# Side-chain swaps in an antibody against a 2'-5' RNA ligase family protein

Our target was a 2'-5' RNA ligase family protein from Alphaproteobacteria: MRRAHFPPERNRVPAHVTLFHHLPPSLLPELRTRMKQICAGPAPLARLGDVLLLGQGVAYRIDSPDLAALRGELADAFTGLLTPQDQAGFRPHLTVQNKVEPRVARALADRLRADFHPRPLAIAGLAAWHYRGGPWELASETRFRG

Our starting binder was an antibody Fv, a pair of heavy-chain and light-chain variable domains: VH: QVQLQESGPGLVKPSETLSLTCTVSGFSAATGGVHWVRQAPGKGLEWLGVIYGDWLIEYNTPFTSRLTISVDTSKNQFSLKLSSVTAADTAVYYCARLGHLAFAHWGQGTLVTVSS VL: EIVLTQSPDFQSVTPKEKVTITCRASQSVENRLHWYQQKPDQSPKLLIKHASTLLSGIPSRFSGSGSGTDFTLTINSLEAEDAATYYCQQNFDYPYTFGQGTKLEIK

Folding the sequences together gives this model.
Amino acid sequence: MRRAHFPPERNRVPAHVTLFHHLPPSLLPELRTRMKQICAGPAPLARLGDVLLLGQGVAYRIDSPDLAALRGELADAFTGLLTPQDQAGFRPHLTVQNKVEPRVARALADRLRADFHPRPLAIAGLAAWHYRGGPWELASETRFRG
Amino acid sequence: QVQLQESGPGLVKPSETLSLTCTVSGFSAATGGVHWVRQAPGKGLEWLGVIYGDWLIEYNTPFTSRLTISVDTSKNQFSLKLSSVTAADTAVYYCARLGHLAFAHWGQGTLVTVSS
Amino acid sequence: EIVLTQSPDFQSVTPKEKVTITCRASQSVENRLHWYQQKPDQSPKLLIKHASTLLSGIPSRFSGSGSGTDFTLTINSLEAEDAATYYCQQNFDYPYTFGQGTKLEIK
């Protein structure tokens, strides 16, 4: 089982956006190749677009037609191999808080919204991870160079 | 193979709503998206907006009050509506799709004339 | 909004000569600058993406260069079929914008 992520950053707002939750392990060589091809071009432009209240959590909505386009090209390459979750609409977000009482989440969302302005989000690269029954292990990582 | 095809009426009266459809193949409207671009006769290209799913929509600023872009995933179709049209909205209208972040795929375009 | 200014607006050119078209952006677009060819009554055709990457099937006489604010499309040894209007386009920031176009005619 594999996921494509952006590398996390310590001491920061969550640093990754999930593109696919589950890919067959046999796709890793093709996924690596496509990740390198994508990252040879420019990074997708992205913005934090809004603060989302998600019941027991808070996230930033990510607005990026570029990221949606790149993800869509990968989805087409893996046609017939995606889970139903990964075939559904792509709605990228950055989680800030989860698994809290709704009142706590609402208070944080209200605080974040008070000072929120849409702003650029840098997307540094693509990563693939293995789930080995325990912690996730990095399988491949590529940074945008263009 | 990615293909896009625009369709709609060739003539629209002033003050009415222009309504266009972009039918796509070679990708899914559920996971993909399109941009709309227009070109007035003898003029340059003007980007109108973009849609990916029903949640990621951006409009060029002059059009935010008049333009609606939408998708019907069951028909693999995108739609454009432009309200309160004038002669200045006479143009060839294109739908286009990114390939590696550039407009690699274009429909053939459809001319819409705004005239009484 | 990022304004793209092309030069020249039009040019009449002898076959087999070298043609240079420039595109200047009002602020840096990094390499998010693309070139399109449009012949009469046709859709735009992508020639070059990301400033310098030639699309498959485009003749090698076309090349692109530049980054930041100054970009160039070059046609080495112009052919009759290259008579068209050429547009630069940026997708570095919303709204996406096009240059005003450069029309090439054959003498």

The site centred on a helical stretch of the target from P65 to D76. Around it lay helical Q37 and I38, a loop from P42 to L45, and another from G89 to R91. Numbering is sequential along each chain shown, so it differs from the usual antibody schemes.

Nothing here was measured in a laboratory: structures and binding outcomes alike were computed. Each candidate carried a swap and was compared with the best design so far, which we will call the baseline.

## 1. Light-chain R32D

Swapping in light-chain R32D left us with a far weaker predicted binder. In CDR-L1, the arginine had rested against target P42 and L45, hydrogen-bonded to the backbone of A43, and formed a salt bridge with D66.

With aspartate, the antibody could not be placed reliably on the target, so there were no new contacts to read. A short acid presumably lacked the reach to replace arginine, and it may also have repelled target D66. We kept the starting design.

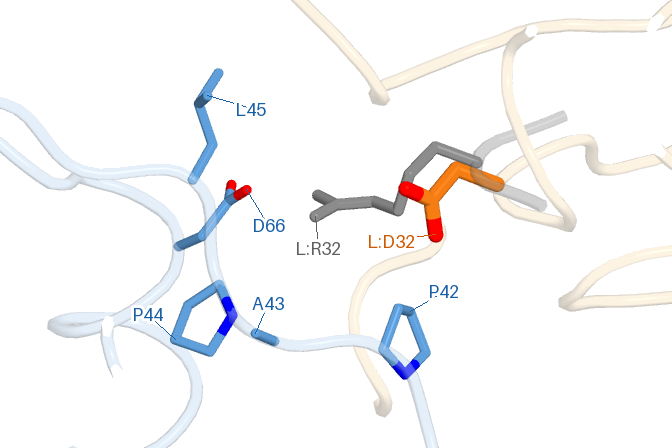
Light-chain R32D is shown near target P42, A43, L45 and D66, with the old side chain gray, the new one orange and the target's residues blue. Dashes in these pictures mark polar contacts in a single prediction; a bond that most other predictions lack is treated as absent in the text.

## 2. Heavy-chain H100L

With heavy-chain H100L in place, the binder was predicted to outperform the baseline. This CDR-H3 histidine had made a backbone hydrogen bond to target E73. Leucine kept that bond and also settled against target Q37 and I38.

Elsewhere, heavy-chain W55 lost its hydrogen bond to the backbone of target F90. The added nonpolar packing probably outweighed that loss, and this candidate became the baseline.

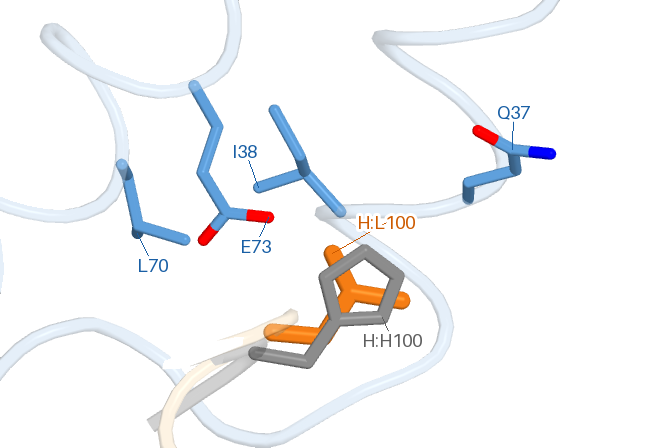
Heavy-chain H100L is shown with target Q37, I38, L70 and E73.

## 3. Light-chain Y94L

Of the two, the baseline and the light-chain Y94L variant, the better predicted binder was the variant. The CDR-L3 tyrosine had leaned on target P65, whereas leucine only grazed it, which hardly explained a gain.

Over on the heavy chain, however, W55 picked up packing against target A68 and G89. Perhaps the smaller side chain let the antibody settle differently. We carried Y94L forward alongside H100L.

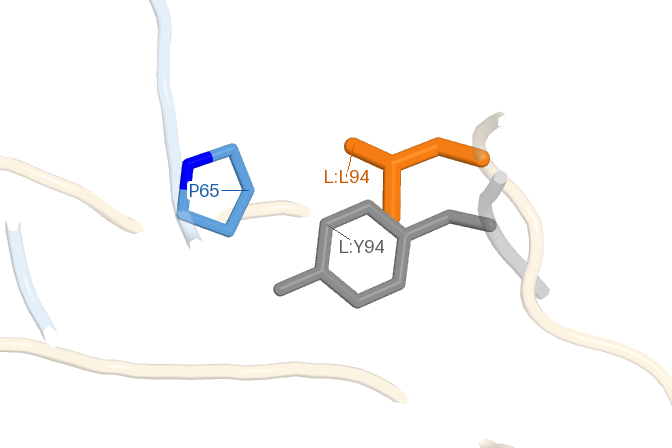
Light-chain Y94L is shown beside target P65.

## 4. Light-chain L55E

Judged against the baseline, the light-chain L55E variant's modelled hold on the target was neither firmer nor looser. Neither leucine nor glutamate made lasting contact with the target from this CDR-L2 position, so the new charge probably sat too far away to matter. The baseline stood.

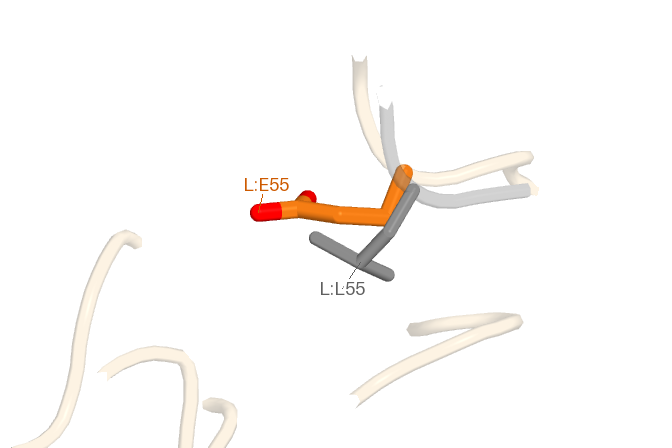
Light-chain L55E is shown with no target residue near enough to draw.

## 5. Heavy-chain E58S

After the heavy-chain E58S swap, the complex was predicted to form about as readily as before. This CDR-H2 position had no consistent partner on the target with either side chain. Heavy-chain W55 did recover its hydrogen bond to the backbone of target F90, but without evident benefit, and we kept the glutamate.

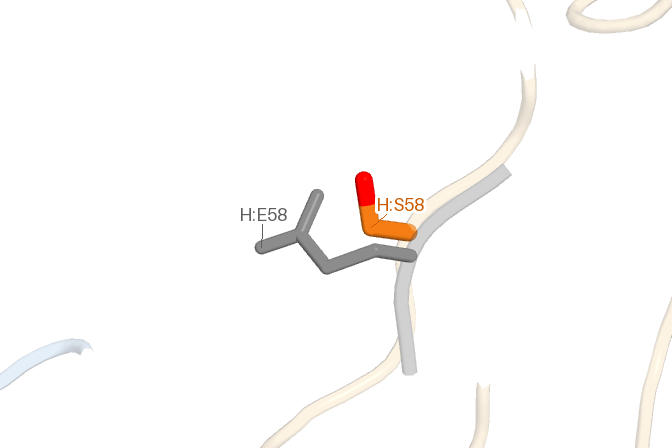
Heavy-chain E58S is shown without target residues, none being close enough.

## 6. Heavy-chain R97N

The binder bearing heavy-chain R97N was expected to stick to the target about as well as the baseline. In CDR-H3, arginine had formed a salt bridge with target D76, while asparagine found no regular partner. Meanwhile, heavy-chain W55 traded its contact with target G89 for one with P92.

Why might a salt bridge be dispensable? Charges give up favourable interactions with water in order to pair, so the net reward can be small. The swap was not carried forward.

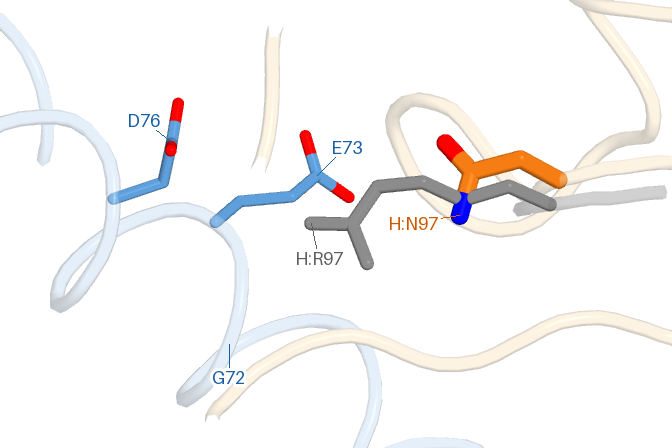
Heavy-chain R97N is shown with target G72, E73 and D76.

## 7. Heavy-chain D54E

Swapping in heavy-chain D54E left predicted binding much like the baseline's. The CDR-H2 aspartate had paired with target R91. Glutamate offered the same charge on a longer arm, yet did not maintain the salt bridge. That pairing apparently depended on geometry but contributed little, and the aspartate stayed.

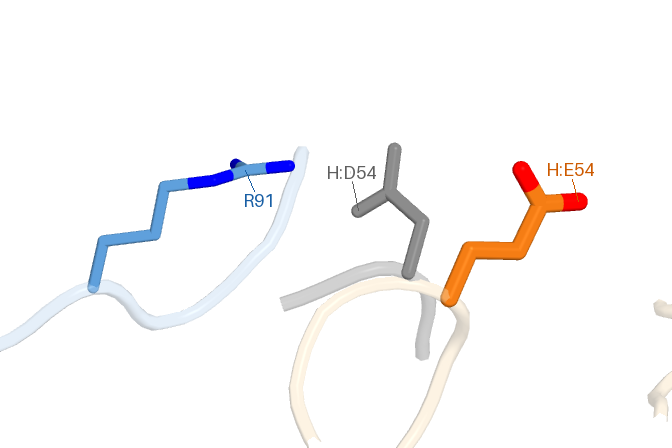
Heavy-chain D54E is shown beside target R91.

## 8. Heavy-chain D54S

With heavy-chain D54S in place, the binder roughly matched the baseline in predicted binding. Serine removed the charge altogether, gave up the bridge to target R91, and made no lasting contact of its own. Together with the glutamate result, this suggested that the position did not need an acid. The baseline was unchanged.

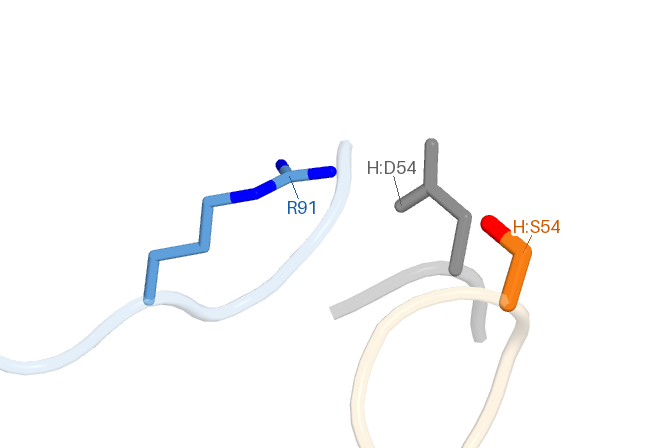
Heavy-chain D54S is shown beside target R91.

## 9. Light-chain D93E

Between the baseline and the light-chain D93E variant, neither emerged as the better predicted binder. This CDR-L3 swap lengthened the side chain and preserved its charge. Neither acid engaged the target consistently, so there was probably little to gain or lose, and we kept the aspartate.

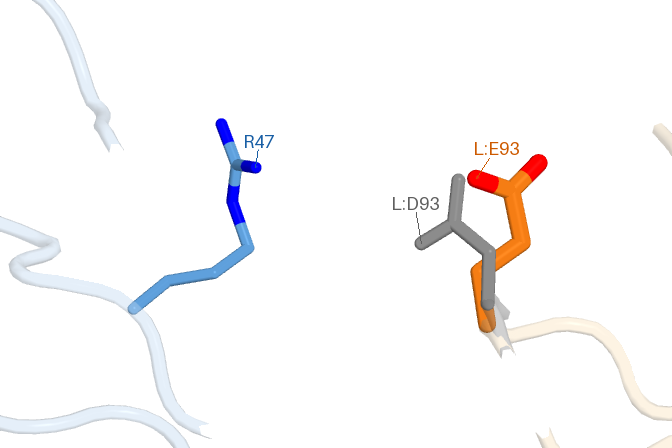
Light-chain D93E is shown with target R47.

## 10. Heavy-chain R97Y

Set against the baseline, the heavy-chain R97Y variant's computed grip was about the same. The salt bridge to target D76 disappeared, and tyrosine merely brushed E73. Heavy-chain S28 gained a backbone hydrogen bond to target D76, which might have compensated.

But remember that asparagine was tolerated here too. The simpler reading was that the bridge mattered little. Again the baseline stood.

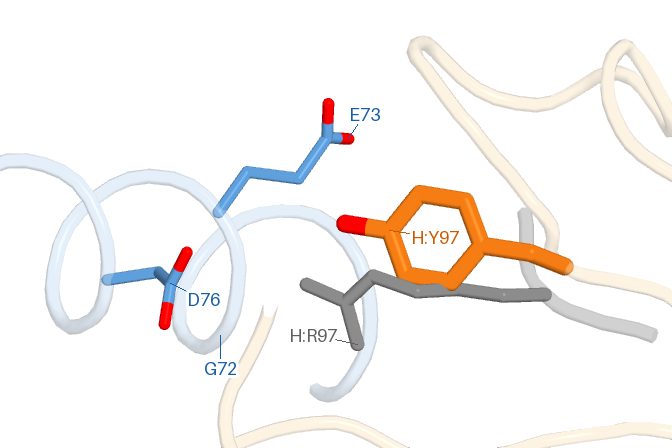
Heavy-chain R97Y is shown with target G72, E73 and D76.

## 11. Light-chain N31M

After light-chain N31M, the complex was expected to form about as readily as with the baseline. In the starting design, this CDR-L1 asparagine had hydrogen-bonded to the backbone of target G146, but by now it only skimmed P42 and G146.

Methionine made no persistent contact, while heavy-chain W55 regained its hydrogen bond to the backbone of target F90. Neither change seemed to count for much, and the swap was left behind.

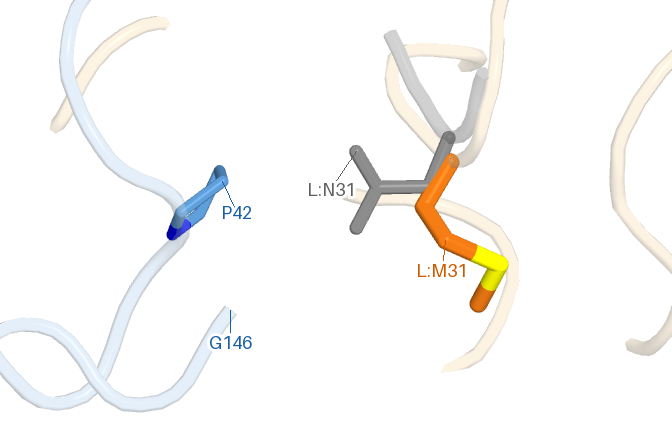
Light-chain N31M is shown with target P42 and G146.

## 12. Heavy-chain Y52W

The binder bearing heavy-chain Y52W was predicted to stick to the target worse than the baseline. The CDR-H2 tyrosine had lain against target A68 and A69. Tryptophan kept that packing and even added a hydrogen bond to the backbone of A68.

Now consider its neighbour: heavy-chain W55 lost contact with target A68 and G89, the very packing that had appeared with light-chain Y94L. The larger ring may have crowded W55 aside, costing more than the new bond repaid. We kept the tyrosine.

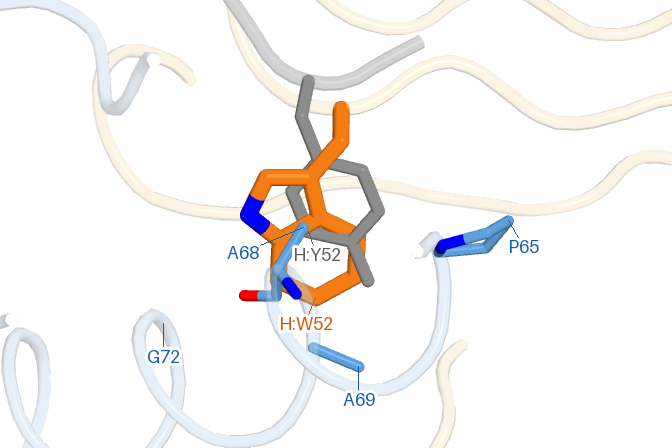
Heavy-chain Y52W is shown with target P65, A68, A69 and G72.

## 13. Light-chain R32L

Swapping in light-chain R32L gave a far weaker predicted binder. In this baseline, the arginine no longer formed its salt bridge with target D66, but it still lay along P42 and L45 and hydrogen-bonded to the backbone of A43.

The leucine candidate yielded no trustworthy bound structure. Leucine's side chain cannot donate a hydrogen bond, and its nonpolar surface apparently was not enough. The arginine stayed.

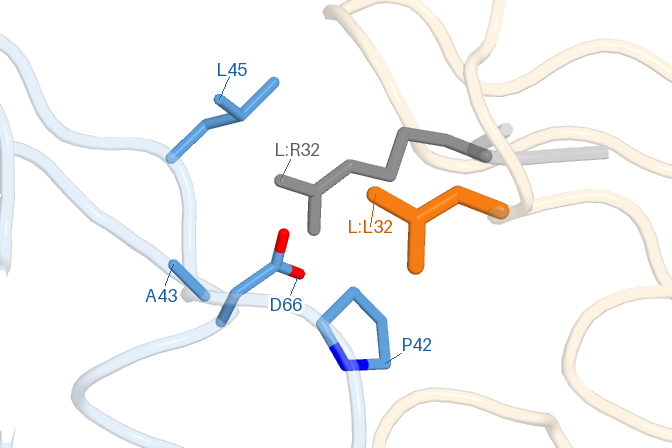
Light-chain R32L is shown with target P42, A43, L45 and D66.

## 14. Light-chain R32I

With light-chain R32I in place, the binder was predicted to fall far short of the baseline. Where arginine had fitted against the target's P42 to L45 loop, isoleucine left the binding arrangement uncertain, and the swap was dropped.

Since neutral side chains also fared very poorly, charge repulsion could not explain this whole series. More likely, aspartate, leucine and isoleucine all lacked arginine's combination of reach, positive charge and hydrogen-bond donors.

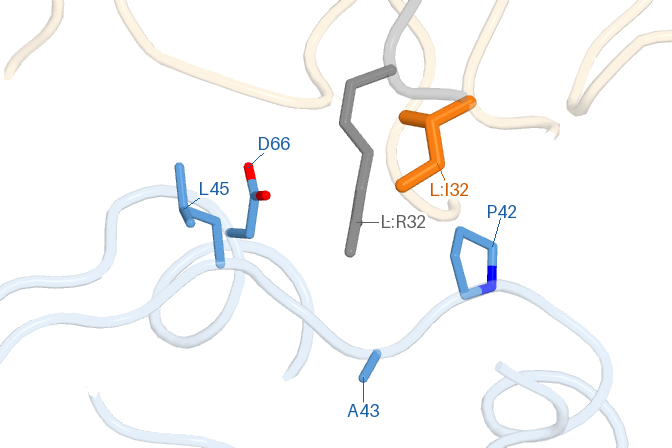
Light-chain R32I is shown with target P42, A43, L45 and D66.

## The overall best and what this target wants

The best design carried heavy-chain H100L + light-chain Y94L. Its interface was modelled with confidence, and it was predicted to bind far better than the start.

Its sequence was: VH: QVQLQESGPGLVKPSETLSLTCTVSGFSAATGGVHWVRQAPGKGLEWLGVIYGDWLIEYNTPFTSRLTISVDTSKNQFSLKLSSVTAADTAVYYCARLGLLAFAHWGQGTLVTVSS VL: EIVLTQSPDFQSVTPKEKVTITCRASQSVENRLHWYQQKPDQSPKLLIKHASTLLSGIPSRFSGSGSGTDFTLTINSLEAEDAATYYCQQNFDLPYTFGQGTKLEIK

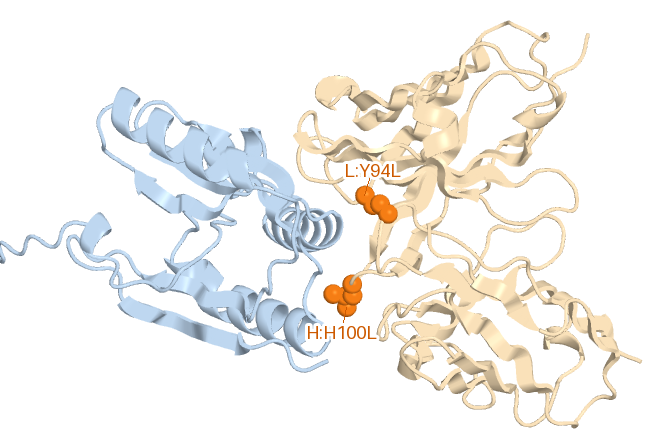
The whole final complex is shown with the target pale blue, the binder pale orange, and the side chains of heavy-chain H100L + light-chain Y94L as orange spheres.

So what should you take away? Above all, the predictions favoured arginine at light-chain 32, lying along target P42 and L45 and bonding to the backbone of A43. They preferred leucine to histidine at heavy-chain 100, against target Q37 and I38, and leucine to the bulkier tyrosine at light-chain 94. At heavy-chain 52 they favoured tyrosine over target A68 and A69, probably because it left room for heavy-chain W55.

Heavy-chain L56, L98 and L101 covered the target's helix, and light-chain H50 and F92 met its P42 to L45 loop, though no swap tested these. The salt bridges from heavy-chain D54 and R97 could each be lost without a clear predicted cost, and swaps at positions with little target contact brought no gain.

In short, the predictions favoured well-fitted nonpolar packing together with an anchoring arginine. They argued against shorter acidic or aliphatic residues at light-chain 32, and against tryptophan at heavy-chain 52, even with its extra hydrogen bond.